# Fitting a minibinder to a MoaB/Mog domain

A lone tyrosine sits on a loop in a site rich in serine, threonine and glycine. That site belongs to our target, a MoaB/Mog domain-containing protein from Actinomycetes, and facing it is a 65-residue minibinder.

Target sequence: MSPQRTAIVIVASTRAAAGIYEDRSGPIAVDFLRRKGFDCPAARIVPDADIAATVAAAFAEEPSVILTSGGTGLTQDDKTVEAVAPHITRELPGIAVAFWQKGLESVPTAVASRAIAGVNDSTFAMTLPGSTGGVKDGCAVLDKLIVPIVDMLEGVHEH

Starting binder: RLTREEIEKIMDYVNDKELNDEAYELLRKLAEQIGIKNVDMVIFMFYEAYSLEEVLDQVEEYEEQ

This is the structural model for those sequences.
Amino acid sequence: MSPQRTAIVIVASTRAAAGIYEDRSGPIAVDFLRRKGFDCPAARIVPDADIAATVAAAFAEEPSVILTSGGTGLTQDDKTVEAVAPHITRELPGIAVAFWQKGLESVPTAVASRAIAGVNDSTFAMTLPGSTGGVKDGCAVLDKLIVPIVDMLEGVHEH
Amino acid sequence: RLTREEIEKIMDYVNDKELNDEAYELLRKLAEQIGIKNVDMVIFMFYEAYSLEEVLDQVEEYEEQ
Repeated sequence: MSPQRTAIVIVASTRAAAGIYEDRSGPIAVDFLRRKGFDCPAARIVPDADIAATVAAAFAEEPSVILTSGGTGLTQDDKTVEAVAPHITRELPGIAVAFWQKGLESVPTAVASRAIAGVNDSTFAMTLPGSTGGVKDGCAVLDKLIVPIVDMLEGVHEH
Repeated sequence: RLTREEIEKIMDYVNDKELNDEAYELLRKLAEQIGIKNVDMVIFMFYEAYSLEEVLDQVEEYEEQ
């Protein structure tokens, strides 16, 4: 078992990656993970086109947590769910349901946001929308779940 | 025609979960301006988008179909 719990936040936004727009969603996710005790560097901000390669590199580092922001809409450029899904061996669809329920409290169309949450042997991963409101919804869902989930993943490896 | 300031106010209303009467009035005006009949779809665009510019890009892609 590693004594360090690391986390990675990935932001899919072509304009933020180009420096045209200031990323405000990544810092919310990073601050949340740091408050939960994870060693989490500043968000990795990449163009939508680079999301699959960026996600693959992040999973190869075997952090305890990966959160993504952006790329969850309905257009052809929204590829983040497809980038994350191949790296998940056990999906946690109840977390996605809880996320959609949280969004529906104030956003009538929140269920149209595509989401995946799940684990592999090392890592819990979840996709979040691009907006600060969507990231806050995801963090609220994970607030009491993220540490117990990581605890269980670490327990599997300690046998 | 909404100003950029008013459009940014809509983004704040969606992000802060304060979809009050003023928010819906601005959303209806924006929906009419950009040719989208469903106000709830405009709200979805703000919920998914990183910035106002991404919302406007999504509208342009929708109109080009």

Nothing here is measured in a lab: both the structures and the effect of each change are computed predictions. Every step makes one substitution in the binder and compares the result with the running best, which is initially the starting design.

## Step 1: E48M

Problem: Would the binder be expected to bind better or worse after E48M?

Solution: Worse, by the prediction. The binder's Glu48, on helix 3, hydrogen-bonds to target Thr72, Ser113 and the backbone of Gly73, while its own backbone pairs with target Gly130. With methionine, the binder cannot be placed reliably. Methionine has similar reach but lacks the carboxylate oxygens that this polar patch seems to need. Glu48 stays.

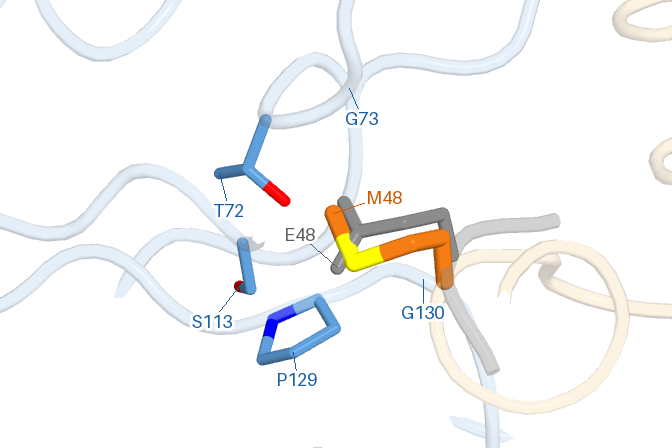
E48M near target Thr72, Gly73 and Ser113, with the old side chain in gray, the new one in orange and target residues in blue. These views use one predicted model apiece and draw its polar contacts as dashes; only those that persist from model to model count as bonds in the text.

## Step 2: F44Y

Problem: Would F44Y count as an affinity-maturing change in the model?

Solution: No, predicted affinity stays about flat. The binder's Phe44, also on helix 3, rests against target Leu74, Thr109, Ala112 and Ser113. Tyrosine adds a hydrogen bond to the Leu74 backbone but gives up the packing on Ser113. The trade looks even, and Phe44 is retained.

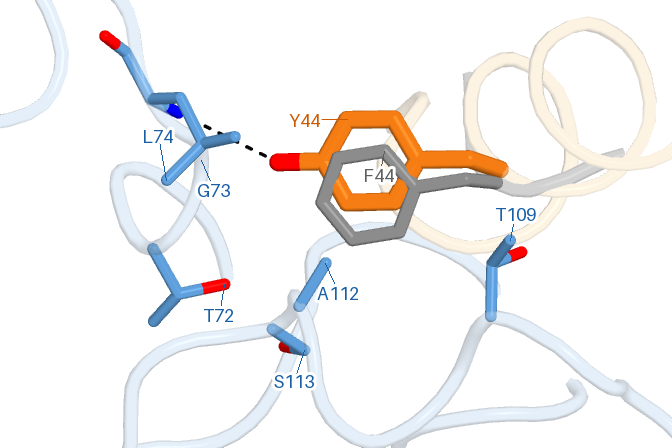
F44Y beside target Leu74, Thr109, Ala112 and Ser113.

## Step 3: K17R

Problem: How does K17R look for predicted binding?

Solution: Unremarkable, with computed binding much the same. From a binder loop, Lys17 lies against target Ser106 and Gly133 and forms a salt bridge with Asp137. Arginine does all this and also hydrogen-bonds to the Gly133 backbone. Either positive side chain appears to serve, so the running best keeps lysine.

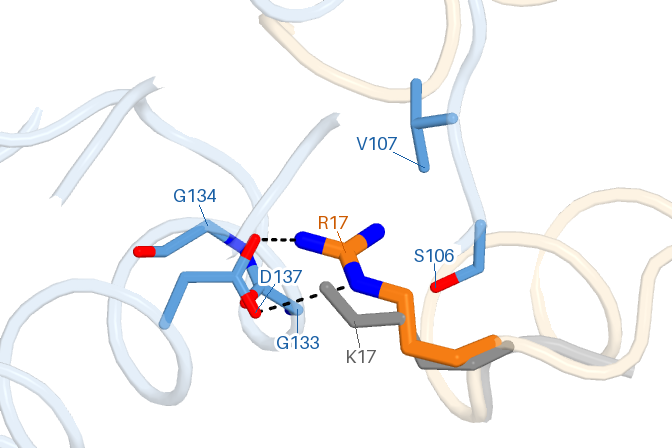
K17R with target Ser106, Gly133 and Asp137.

## Step 4: Y47V

Problem: In your opinion, does Y47V push the modelled affinity up or down?

Solution: Down. On helix 3, the binder's Tyr47 nestles among target Phe99, Val107, Ala110, Pro129 and Gly134. Its hydroxyl bonds to target Asp137, and its backbone to Ser131. The valine variant yields no trustworthy complex, probably because a short, branched side chain can neither fill this pocket nor reach the aspartate. Tyr47 stays.

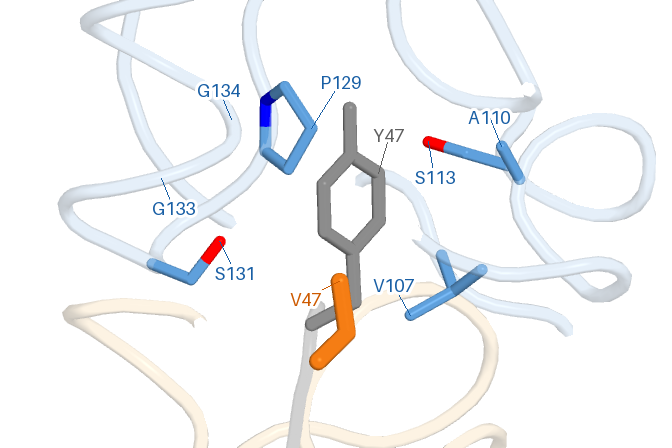
Y47V among target Val107, Ala110, Pro129 and Ser131.

## Step 5: N15H

Problem: After N15H, is the binder expected to attach better than before?

Solution: No, it is predicted to attach less well. The binder's Asn15, on helix 1, hydrogen-bonds to target Thr132 and the backbone of Gly133. Histidine leaves the binder's position uncertain. Its ring can form hydrogen bonds too, but may be too bulky to stand in for the small amide. The substitution is dropped.

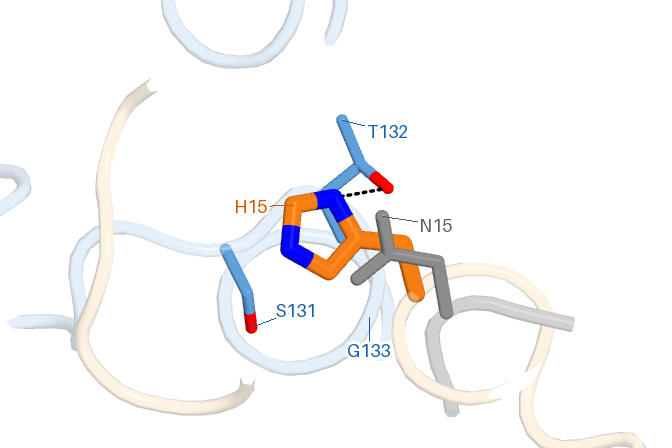
N15H next to target Ser131, Thr132 and Gly133.

## Step 6: E48H

Problem: Is the E48H variant predicted to strengthen or weaken binding?

Solution: It is predicted to weaken it. No dependable bound arrangement emerges once the binder loses the glutamate that bonds to target Thr72, Gly73 and Ser113. Both a greasy chain and a polar ring fall short here, which suggests that glutamate's shape or charge matters. Glu48 remains.

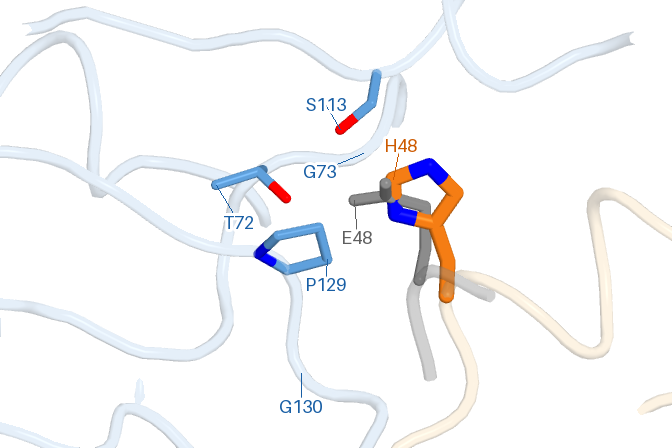
E48H with target Thr72, Gly73, Ser113 and Gly130.

## Step 7: Y50N

Problem: Would the modelled binder bind better or worse after Y50N?

Solution: Far better, the prediction says. The binder's Tyr50, in the loop between helices 3 and 4, presses against target Val11, Ser13, Ala16, Asp23, Ser25 and Gly130 and hydrogen-bonds to Asp23. Asparagine preserves that bond while resting on just Ser13 and Tyr21 of the target.

Elsewhere, binder Lys17 gains a bond to the target's Gly133 backbone, and binder Met41 meets target Thr109. Binder Phe44 loses its backbone bond to Thr109, and binder Glu53 leaves target Arg15. Perhaps the large ring crowds this spot and a compact amide lets the binder settle, since touching more residues need not mean fitting better. Y50N joins the running best.

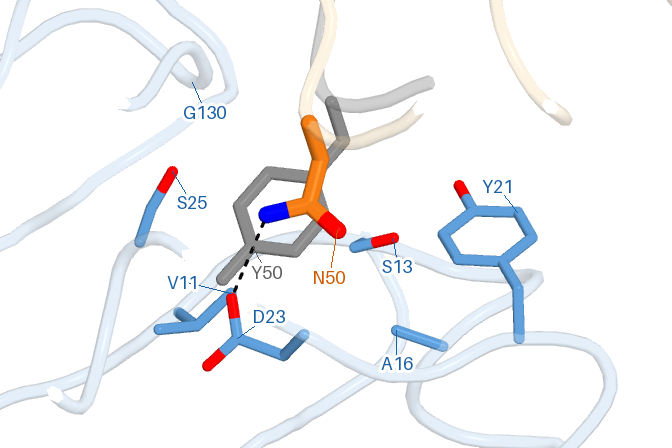
Y50N among target Ser13, Ala16, Tyr21 and Asp23.

## Step 8: Y47F

Problem: Would Y47F be considered affinity-maturing in the prediction?

Solution: No, it sharply erodes predicted affinity. Phenylalanine keeps the ring of binder Tyr47 and removes only the hydroxyl that bonds to target Asp137, yet the complex can no longer be modelled with confidence. That hydrogen bond is probably an important part of the anchor. Tyrosine stays.

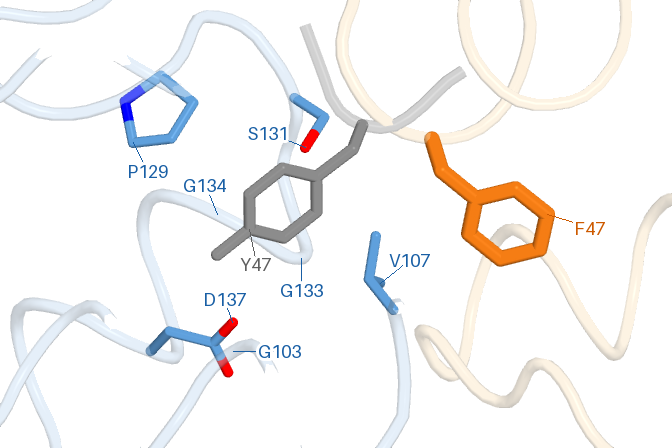
Y47F laid onto the earlier design's pose, near target Val107, Pro129 and Asp137.

## Step 9: Y47Q

Problem: How does Y47Q look for computed binding?

Solution: Very poor; predicted binding deteriorates greatly. The binder's Gln47 holds the backbone bonds to target Ser131 and finds a hydrogen bond to Thr109, but the ring's packing and the Asp137 bond vanish. So do the contacts that binder Lys17 and Met41 gained in step 7. The pocket seems to need ring and hydroxyl together, and Tyr47 is kept.

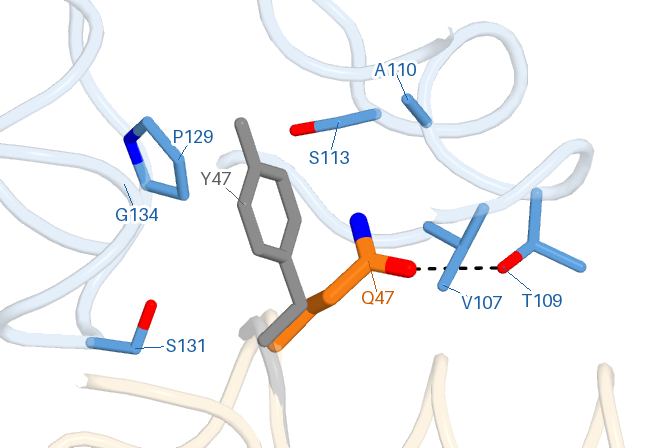
Y47Q with target Val107, Thr109, Pro129 and Ser131.

## Step 10: N15D

Problem: Would you say N15D moves predicted affinity up or down?

Solution: Down. Like asparagine, the binder's Asp15 bonds to target Thr132 and the Gly133 backbone, although farther away binder Glu54 loses a hydrogen bond to target Tyr21. The local contacts do not explain the decline; the added negative charge is one possible cause. Asn15 stays.

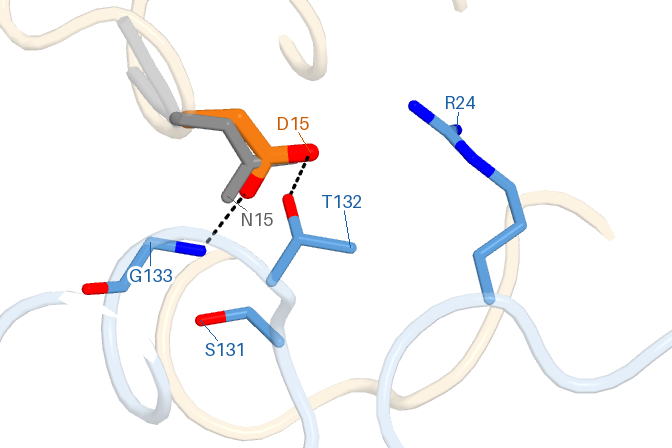
N15D near target Arg24, Thr132 and Gly133.

## Step 11: F44L

Problem: Can you say whether the modelled binder attaches better after F44L?

Solution: Yes, it is predicted to attach better. The binder's Leu44 still touches target Thr109 and Ala112 but lets go of Leu74 and Ser113. Binder Tyr47 now leans on Ser113, while binder Glu48 loses its bond to the target's Gly73 backbone. A smaller hydrophobic side chain may give Tyr47 room that neither aromatic ring allows. F44L is carried forward.

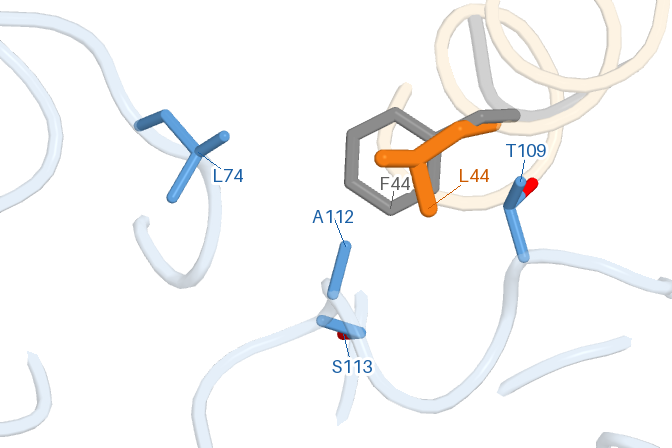
F44L beside target Leu74, Thr109, Ala112 and Ser113.

## Step 12: E54Y

Problem: Is E54Y predicted to strengthen or weaken binding to the target?

Solution: The prediction is weaker binding. On helix 4, the binder's Glu54 hydrogen-bonds to target Ser13 and Tyr21, whereas tyrosine makes no lasting contact. Binder Asn50 picks up a bond to Ser13 and touches target Gly130, but this apparently cannot make up for the missing carboxylate. Glu54 stays.

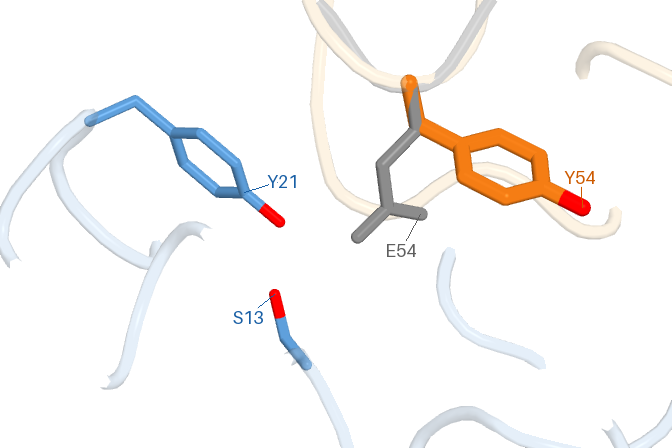
E54Y with target Ser13 and Tyr21.

## Step 13: A49L

Problem: Should we expect better or worse binding after A49L?

Solution: Neither, it is predicted to be similar. The binder's Ala49, in the loop after helix 3, meets target Ser131 through a backbone-to-backbone hydrogen bond. Leucine only grazes target Gly130 and Ser131, while binder Glu54 comes to rest on target Arg15. The extra bulk seems to find little to grip, and alanine is retained.

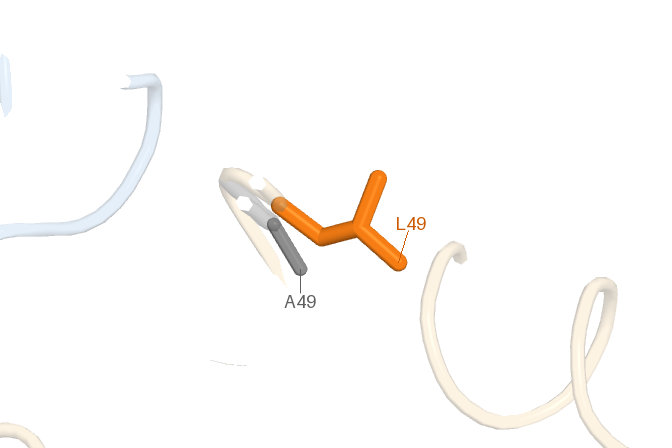
A49L, with no target residue close enough to be drawn.

## Step 14: S51G

Problem: Would S51G qualify as affinity-maturing in the model?

Solution: Yes, it matures predicted affinity. In the same loop, the binder's Ser51 touches and hydrogen-bonds to target Tyr21. Glycine bonds to Tyr21 through its backbone instead, and binder Glu54 gains contact with target Arg15. Glycine permits backbone angles that other residues resist, which may help the loop turn beside the ring. S51G enters the running best.

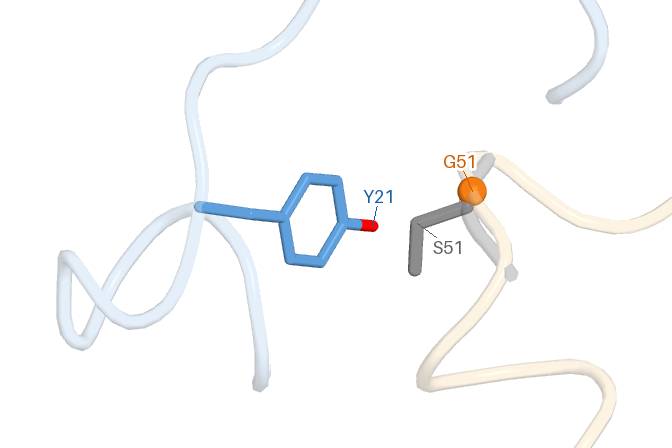
S51G next to target Tyr21.

## Step 15: D40Y

Problem: How does D40Y look for modelled binding?

Solution: Very poor; computed binding falls steeply. The binder's Asp40, on helix 3, sits against target Pro108 and bonds through its backbone to Thr109. With tyrosine, no convincing placement is found. The ring may be too large for so close an approach, though a single variant cannot separate size from charge. Asp40 stays.

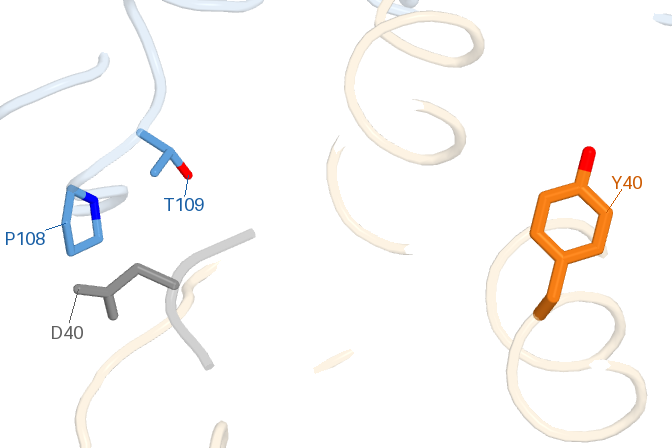
D40Y laid onto the earlier design's pose, beside target Pro108 and Thr109.

## Step 16: A49Q

Problem: What is your view: does A49Q push computed affinity up or down?

Solution: Down, and by a lot. The binder's Gln49 makes the same backbone bond to target Ser131 as alanine, so the contacts offer no explanation. Size alone is a doubtful cause, since leucine is tolerated in step 13, albeit before S51G. Ala49 remains.

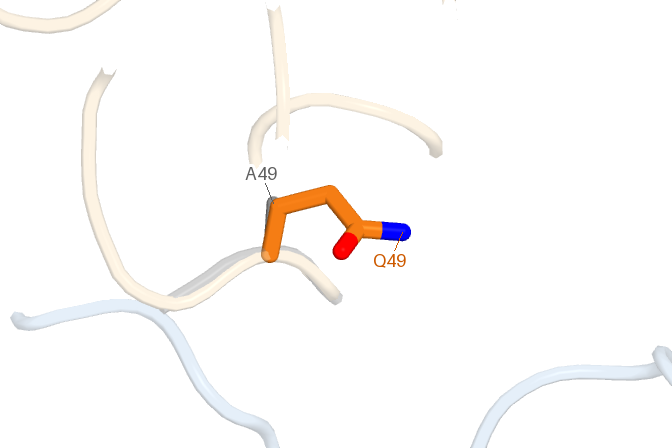
A49Q, with no target residue near enough to appear.

## Step 17: E54H

Problem: After E54H, is the binder predicted to attach better than before?

Solution: No, it is expected to attach far less well. The binder's Glu54 now bonds to target Ser13 and lies against Arg15, while histidine holds no steady contact. Binder Asn50 and Gly51 also lose their hold on target Tyr21, although binder Glu48 regains its bond to the target's Gly73 backbone. As in step 12, a ring seems unable to replace the flexible carboxylate. Glu54 is kept.

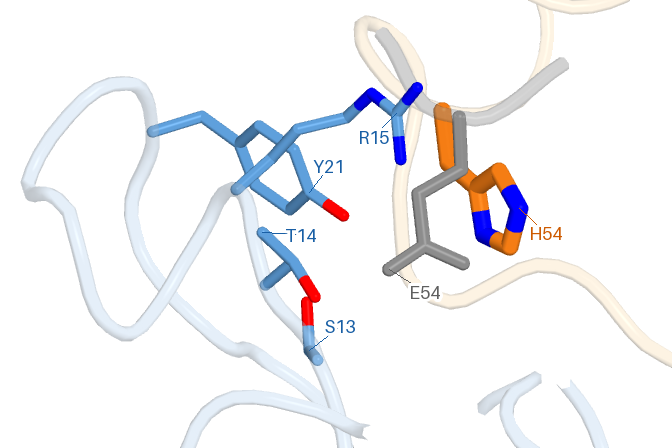
E54H near target Ser13, Arg15 and Tyr21.

## The resulting design

The best design overall combines Y50N, F44L and S51G. It is predicted to bind far better than the start, and its interface is modelled with confidence.

Final binder: RLTREEIEKIMDYVNDKELNDEAYELLRKLAEQIGIKNVDMVILMFYEANGLEEVLDQVEEYEEQ

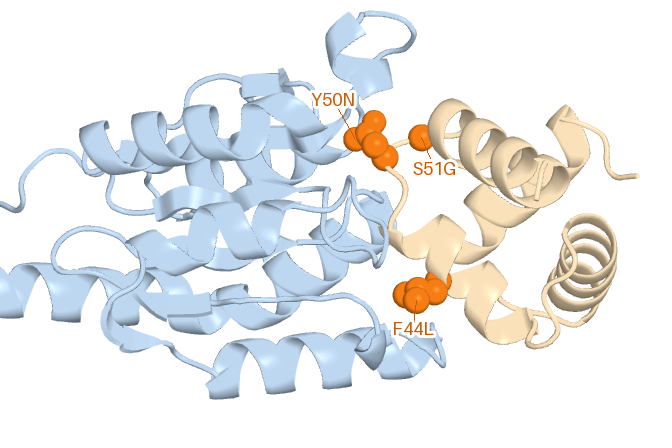
The whole final complex, with the target in pale blue, the binder in pale orange and the side chains that differ from the start as orange spheres.

## What this target wants from a binder

The predictions favor an interface anchored by binder Tyr47 and Glu48. The tyrosine sets its ring among target Phe99, Val107 and Pro129 and offers its hydroxyl to Asp137, while the glutamate bonds to target Thr72 and Ser113.

Around that core, the favored binder residues are a neutral Asn15 for target Thr132 and Gly133, a compact Asp40 against target Pro108, and Glu54 for target Ser13 and Arg15. At binder position 17, either lysine or arginine can pair with target Asp137. Binder Asp57 forms a modelled salt bridge with target Arg15, though no step tests it.

Smaller side chains are favored at binder positions 44, 50 and 51: leucine against target Thr109 and Ala112, asparagine bonding to target Asp23, and glycine beside target Tyr21.

In the binder, the predictions argue against replacing Tyr47, even with phenylalanine, and against giving up the glutamates at 48 and 54. They also disfavor histidine or aspartate at 15, tyrosine at 40 or 50, and glutamine at 49. On this evidence, the site suits well-placed polar groups and a snugly held tyrosine, with modest side chains around them.